# Side-chain swaps in a minibinder against a rubrerythrin domain protein

The target was a rubrerythrin diiron-binding domain-containing protein from a candidate division WOR-3 bacterium; the sequence used may represent a single domain. Its site was a mostly helical surface that mixed hydrophobic, polar and charged side chains.

Target sequence: MFTQSEIINIAVAVEESGFEFYKEAEKIAPKELKEVFEFLAKEEIKHKELFEEILRGLKGQEERRINDEDYEQYVKAIGHLAVFKKNELKEKIASLNTPEKIISFAIEMEITSINYYTFLLEVEPEKNRPLLNQIIAEERKHLKTLTGILEKLQK

Starting binder, 73 residues in three helices: NDRDDIILGYERAFRRYLRARRRARSRGERRRAAARLRREFRRLERRYRNGSPDVRELLAFLGEQLAEVLSNV

All structures and outcomes were computed predictions, and binding was never measured. Each variant carried swaps chosen by a script and was compared with the parent sequence, meaning the best design up to that point. Residues belong to the binder unless assigned to the target.

## The middle of helix 1, and helix 2

The first variant combined Glu11→Ala and Arg15→Thr in helix 1 and was far inferior by the score. Glu11 had rested against target Ile114 and formed a salt bridge with target Arg140, while Arg15 had touched target Thr118 and lain near the like charge of that same arginine. The variant could not be placed reliably on the target. Shortening both side chains may have removed too much contact surface.

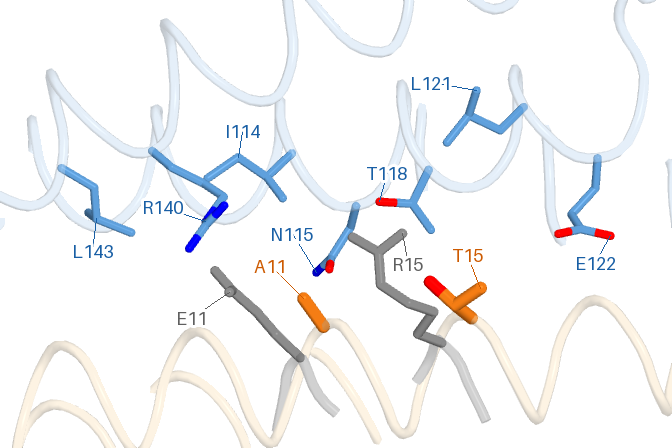
Glu11→Ala and Arg15→Thr near target Ile114, Thr118 and Arg140, with old side chains gray, new ones orange and target residues blue. Here and below, any dashes link polar atoms that lie close in one sampled model; the text counts only contacts that most of the models share.

Glu11→Leu, together with Arg30→Lys in helix 2, proved superior, and both swaps entered the parent sequence. Leu11 gave up the salt bridge but still met target Ile114, a natural partner for a hydrophobic side chain. Lys30 paired with target Asp68, whereas Arg30 had made no lasting contact. Tyr10 and Leu62 also replaced Phe61 against target Ile111. Neither swap could be credited alone.

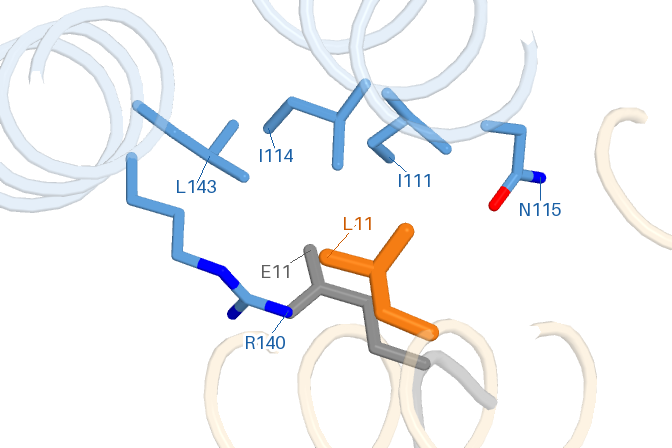
Glu11→Leu among target Ile111, Ile114, Asn115 and Arg140.

## Helix 3 and the start of helix 1

Glu68→Ile in helix 3 was inferior by the score. Glutamate had lain against target Ala77 and Leu81, but isoleucine reached only the latter, and nearby Gln65 lost its contacts with target Leu81 and Asn115. A shorter, branched side chain probably fitted this surface less well.

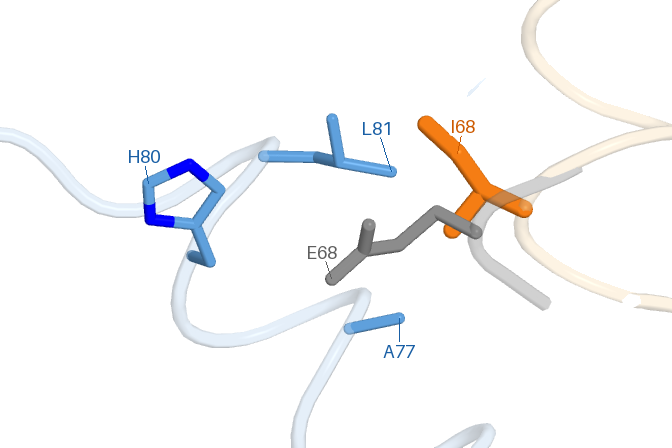
Glu68→Ile beside target Ala77, His80 and Leu81.

One turn away, Gln65→His gave a far inferior variant. Glutamine had touched target Leu81 and hydrogen-bonded to target Thr112 and Asn115. Histidine instead met target Ala77 and bonded to the backbone of target Gln73, while Tyr10, Asp54 and Ser71 lost contacts. The rigid ring apparently could not stand in for the flexible amide, and the disturbance spread along the interface.

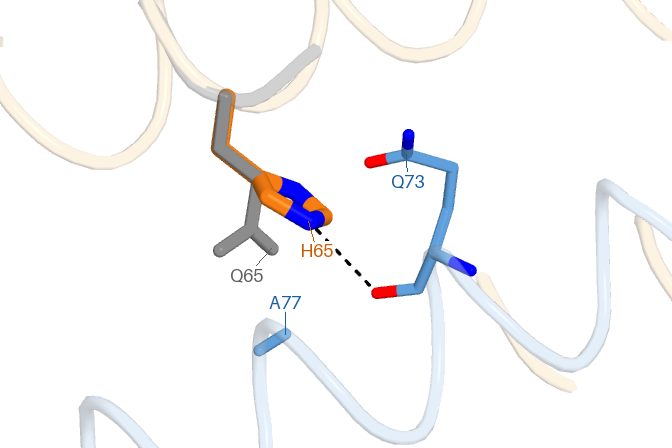
Gln65→His near target Gln73 and Ala77, with the old binder laid onto the new pose.

The score put Asp4→Pro with Phe61→Gln far below the parent sequence. Asp4, early in helix 1, had hydrogen-bonded to target Thr147; proline lay against target Ile107 and Glu108 as the binder adopted a different pose. Gln61 did not keep the contact that phenylalanine had made with target Glu108. Losing either the polar anchor or the aromatic surface could have caused the shift.

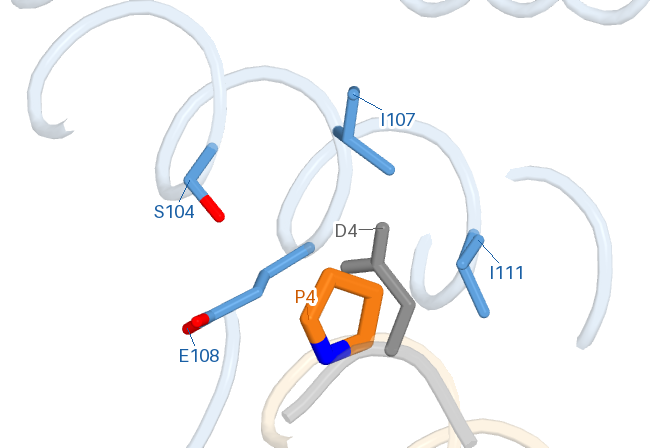
Asp4→Pro with target Ser104, Ile107, Glu108 and Ile111.

Phe61→Tyr, made alone, was inferior. The ring stayed against target Glu108, and its new hydroxyl bonded to target Thr112. These contacts did not explain the decline, although a hydroxyl must shed water to enter an interface, and a hydrogen bond does not always repay that cost.

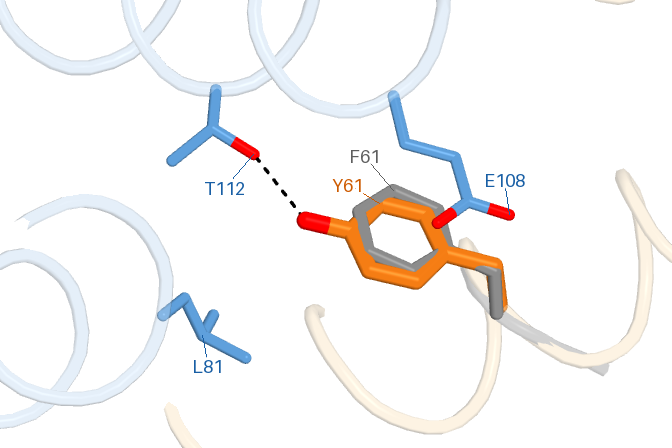
Phe61→Tyr beside target Leu81, Glu108 and Thr112.

## Along the face of helix 1

Leu8→Asp was superior by the score and was carried forward. Leucine had had no regular partner on the target, whereas aspartate formed a salt bridge with target Arg140. That arginine had lost its acidic partner when Glu11 became leucine, so the swap plausibly restored the charge pairing from one turn away while leaving Leu11 in place. The gain came despite a lost hydrogen bond between Ser71 and target Gln73.

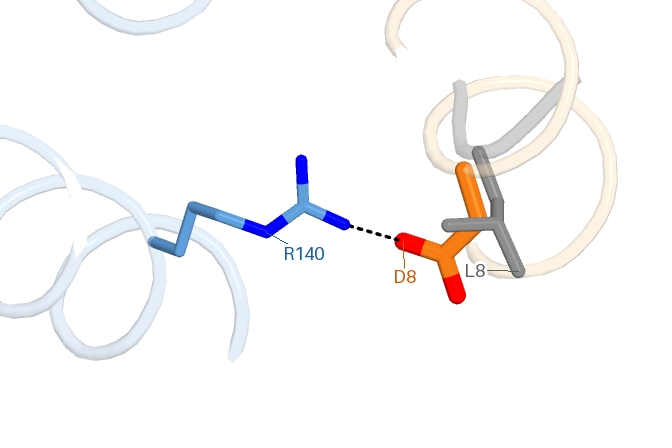
Leu8→Asp opposite target Arg140.

Leu18→Phe yielded a superior variant, which became the parent sequence. Leucine had touched target Thr118 and Phe119; phenylalanine kept both and extended to target Tyr74 and Glu122. The larger ring seemed to fill this partly aromatic patch more completely, taking over the contact with target Tyr74 from Phe14.

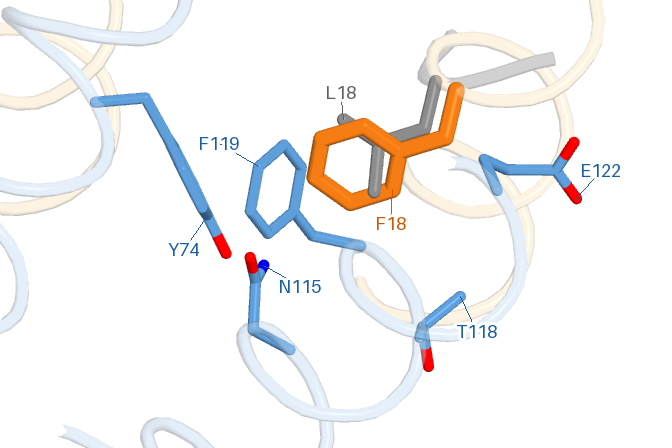
Leu18→Phe among target Tyr74, Thr118, Phe119 and Glu122.

Together, Asp4→Gln and Ile7→Met were inferior by the score. Gln4 retained the hydrogen bond to target Thr147 but, being neutral, lost the salt bridge that Asp4 had by then formed with target Lys144. Met7 touched target Ile111 and Leu143, as isoleucine had. The missing charge was a possible cause, though the greater flexibility of methionine could also have mattered.

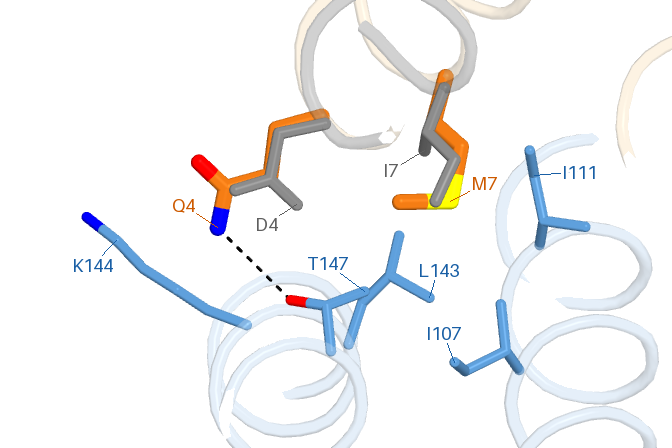
Asp4→Gln and Ile7→Met near target Ile111, Leu143, Lys144 and Thr147.

## Contacts across the three helices

With Glu68→Trp, the design was inferior. In the parent sequence, glutamate lay against target Ala77 and Leu81 and hydrogen-bonded to target His80. Tryptophan touched the alanine and histidine but lost both the hydrogen bond and the leucine contact. Taken with the isoleucine result, this suggested that position 68 suited a slender side chain with a polar tip better than hydrophobic bulk.

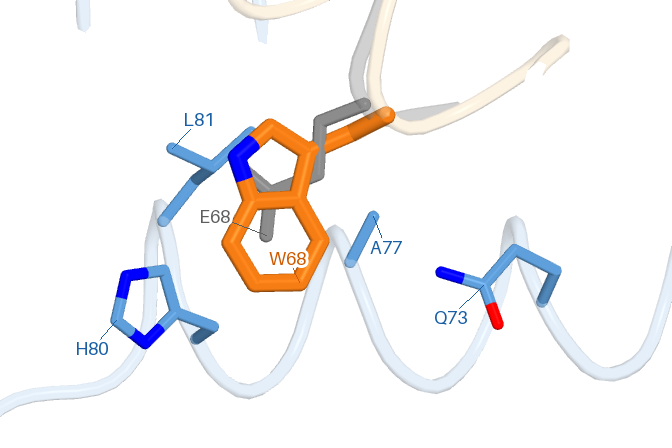
Glu68→Trp beside target Ala77, His80 and Leu81.

A variant carrying Lys30→Leu and Phe61→Leu scored as inferior. Leu30 could not preserve the salt bridge to target Asp68, and Arg21 also lost its bridge to target Asp70. Leu61 still met target Glu108. Poorer charge pairing with this acidic stretch of the target was a reasonable explanation, but it could not be separated from removal of the ring at position 61.

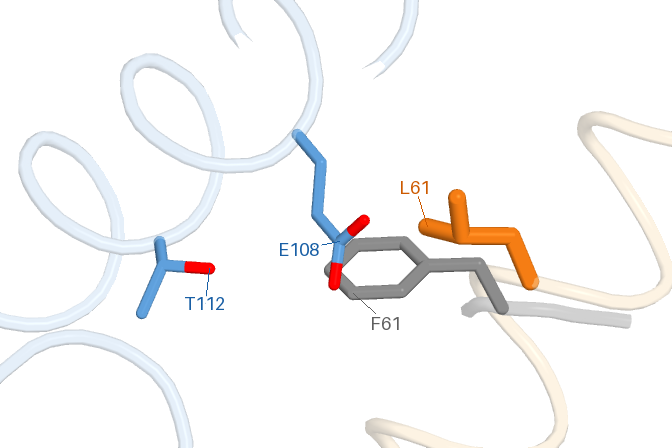
Phe61→Leu near target Glu108 and Thr112.

Phe14→Asp in helix 1 left the score essentially unchanged, and the parent sequence was retained. The ring had rested on target Asn115, and aspartate hydrogen-bonded to it instead. Tyr10 also bonded to that asparagine while leaving target Ile111. New polar contacts may have offset the lost packing.

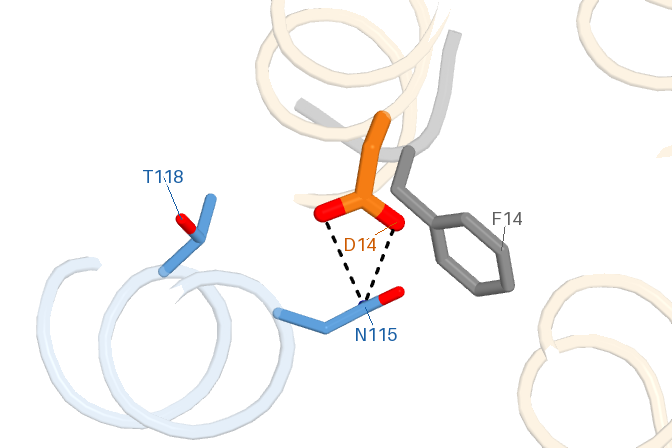
Phe14→Asp beside target Asn115 and Thr118.

Pairing Arg15→Gln in helix 1 with Leu62→Phe in helix 3 produced a far inferior design. Position 15 still touched target Thr118 and position 62 still touched target Ile111, so the contacts offered no explanation. Either the lost charge or crowding by the larger ring might have contributed.

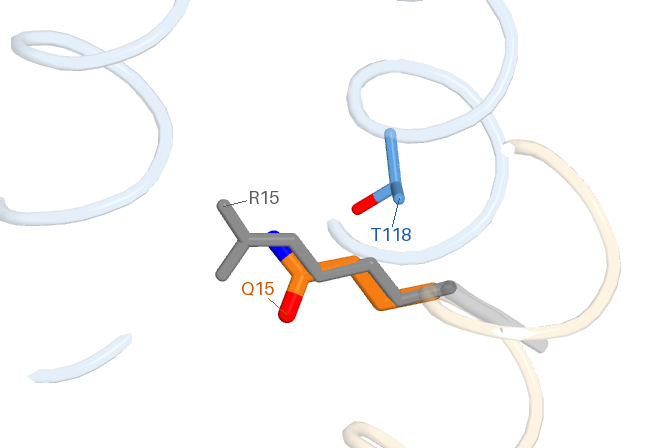
Arg15→Gln next to target Thr118.

## The margins of the interface

Leu70→Thr, late in helix 3, was inferior by the score. Neither side chain engaged the target consistently, and Gln65 even regained its hydrogen bond to target Asn115. The cause may have lain within the binder, since β-branched threonine favors a helix less than leucine does.

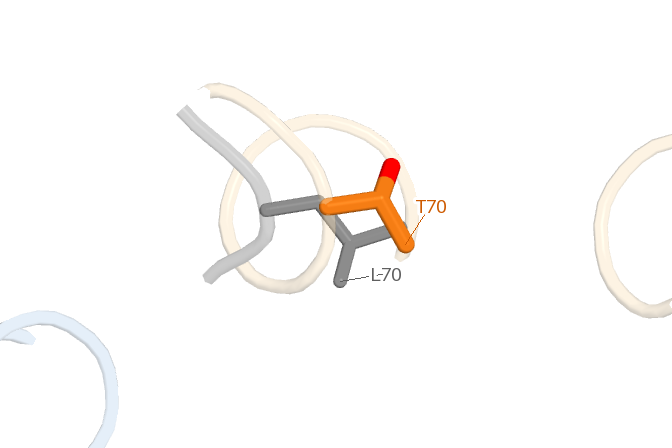
Leu70→Thr, with no target residue close enough to be drawn.

At the other end of the chain, Asp2→Glu scored about level with the parent sequence and was not adopted. Neither residue held a contact with the target, and the swap preserved the negative charge, which was consistent with its lack of effect.

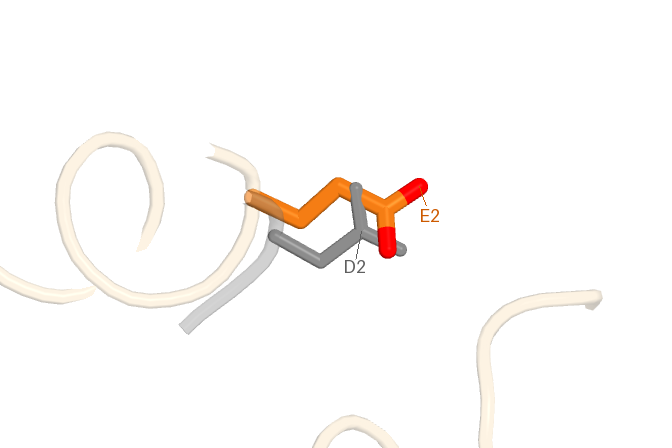
Asp2→Glu, with no target residue near enough to appear.

## Aromatic and aliphatic side chains of the interface

Phe18→Leu with Arg27→Ile in helix 2 was inferior. Leu18 kept target Thr118 and Phe119 and gained a backbone hydrogen bond to target Tyr71, but it no longer reached target Tyr74 or Glu122. Arg22 also lost its salt bridge to that glutamate. Position 27 only grazed the target, at Glu69 before and Asp70 afterward. The result agreed with the earlier advantage of phenylalanine, although the second swap may have played a part.

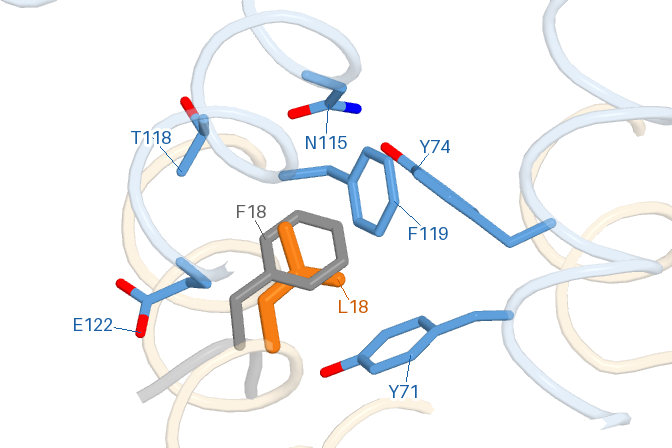
Phe18→Leu among target Tyr71, Tyr74, Thr118, Phe119 and Glu122.

By the score, Tyr10→Leu in helix 1 was inferior to the parent sequence. Tyrosine had lain against target Ile111, whereas leucine made no persistent contact, probably because it was too short. Phe61 came into contact with that isoleucine, evidently without making up the difference.

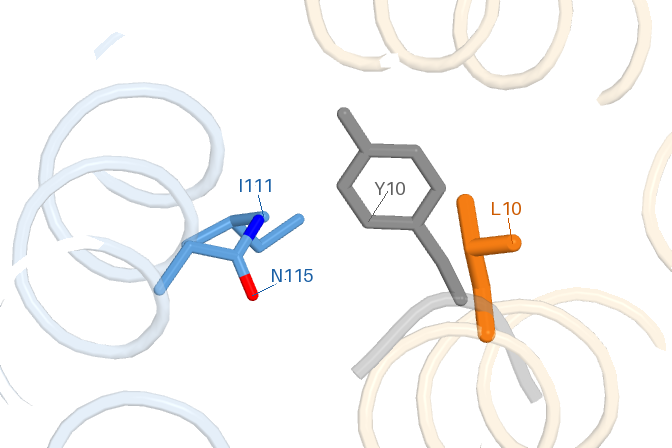
Tyr10→Leu near target Ile111 and Asn115.

Leu58→Met in helix 3 came out inferior. Leucine had only brushed target Ile111, and methionine made similarly faint contact with target Ile107. Such marginal contacts did not account for the result; altered packing between the binder's own helices was one possibility.

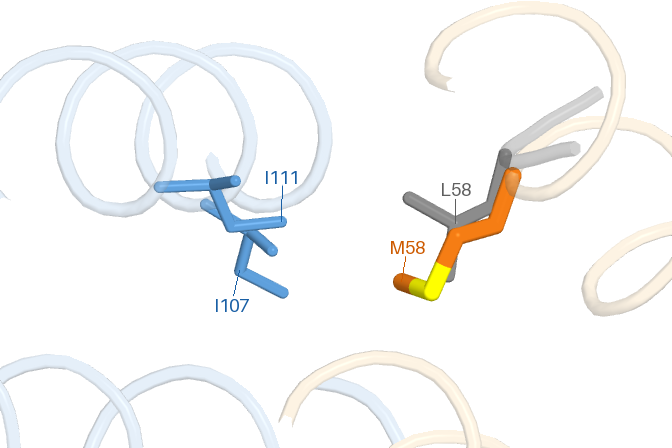
Leu58→Met near target Ile107 and Ile111.

Val69→Pro was far inferior by the score. Valine had sat against target Tyr74 and Ala77, and proline kept only the tyrosine. Glu68 also parted from target Leu81, and Val73 from target Asp70. Proline lacks the backbone amide hydrogen that a helix uses, so it probably distorted the end of helix 3 and displaced its neighbors.

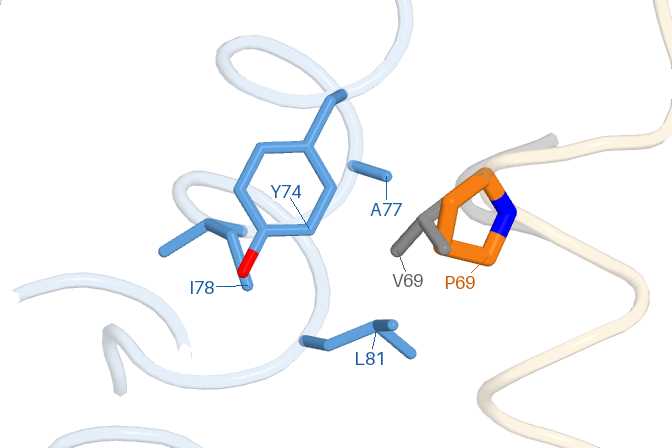
Val69→Pro beside target Tyr74, Ala77, Ile78 and Leu81.

## The interface as a whole

The best design carried Leu8→Asp, Glu11→Leu, Leu18→Phe and Arg30→Lys. It was far superior to the starting binder by the score, and its interface was predicted with confidence.

Final sequence: NDRDDIIDGYLRAFRRYFRARRRARSRGEKRRAAARLRREFRRLERRYRNGSPDVRELLAFLGEQLAEVLSNV

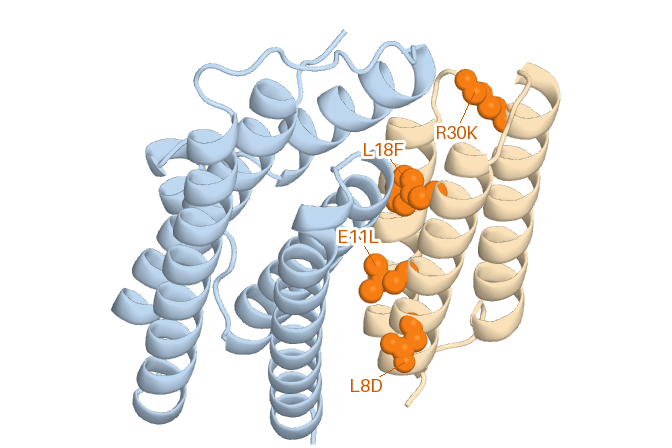
The final complex, with the target pale blue, the binder pale orange and side chains that differ from the start as orange spheres.

The predictions favored a hydrophobic stripe along helix 1. Ile7, Tyr10 and Leu11 covered the patch formed by target Ile111, Ile114 and Leu143, and an aromatic ring at position 18 spanned target Tyr74, Thr118 and Phe119. Complementary charges flanked this stripe: acids at positions 4 and 8 faced target Lys144 and Arg140, while basic residues at 21, 22 and 30 served target Asp68, Asp70 and Glu122. Of the retained swaps, only Asp8 and Phe18 were shown to help on their own.

On helix 3, the predictions preferred the original side chains: phenylalanine at 61, a flexible amide at 65 for target Thr112, glutamate at 68 for target His80 and Leu81, and a small hydrophobic residue at 69. Positions 2 and 14 each tolerated the one swap tried. The predictions disfavored proline at 69, histidine at 65, hydrophobic bulk at 68 and the replacements tried for Leu58 and Leu70, even though those leucines had little or no target contact. Every variant that removed the charge at 4, 15 or 30 was also inferior, although each carried a second swap that could have shared the blame.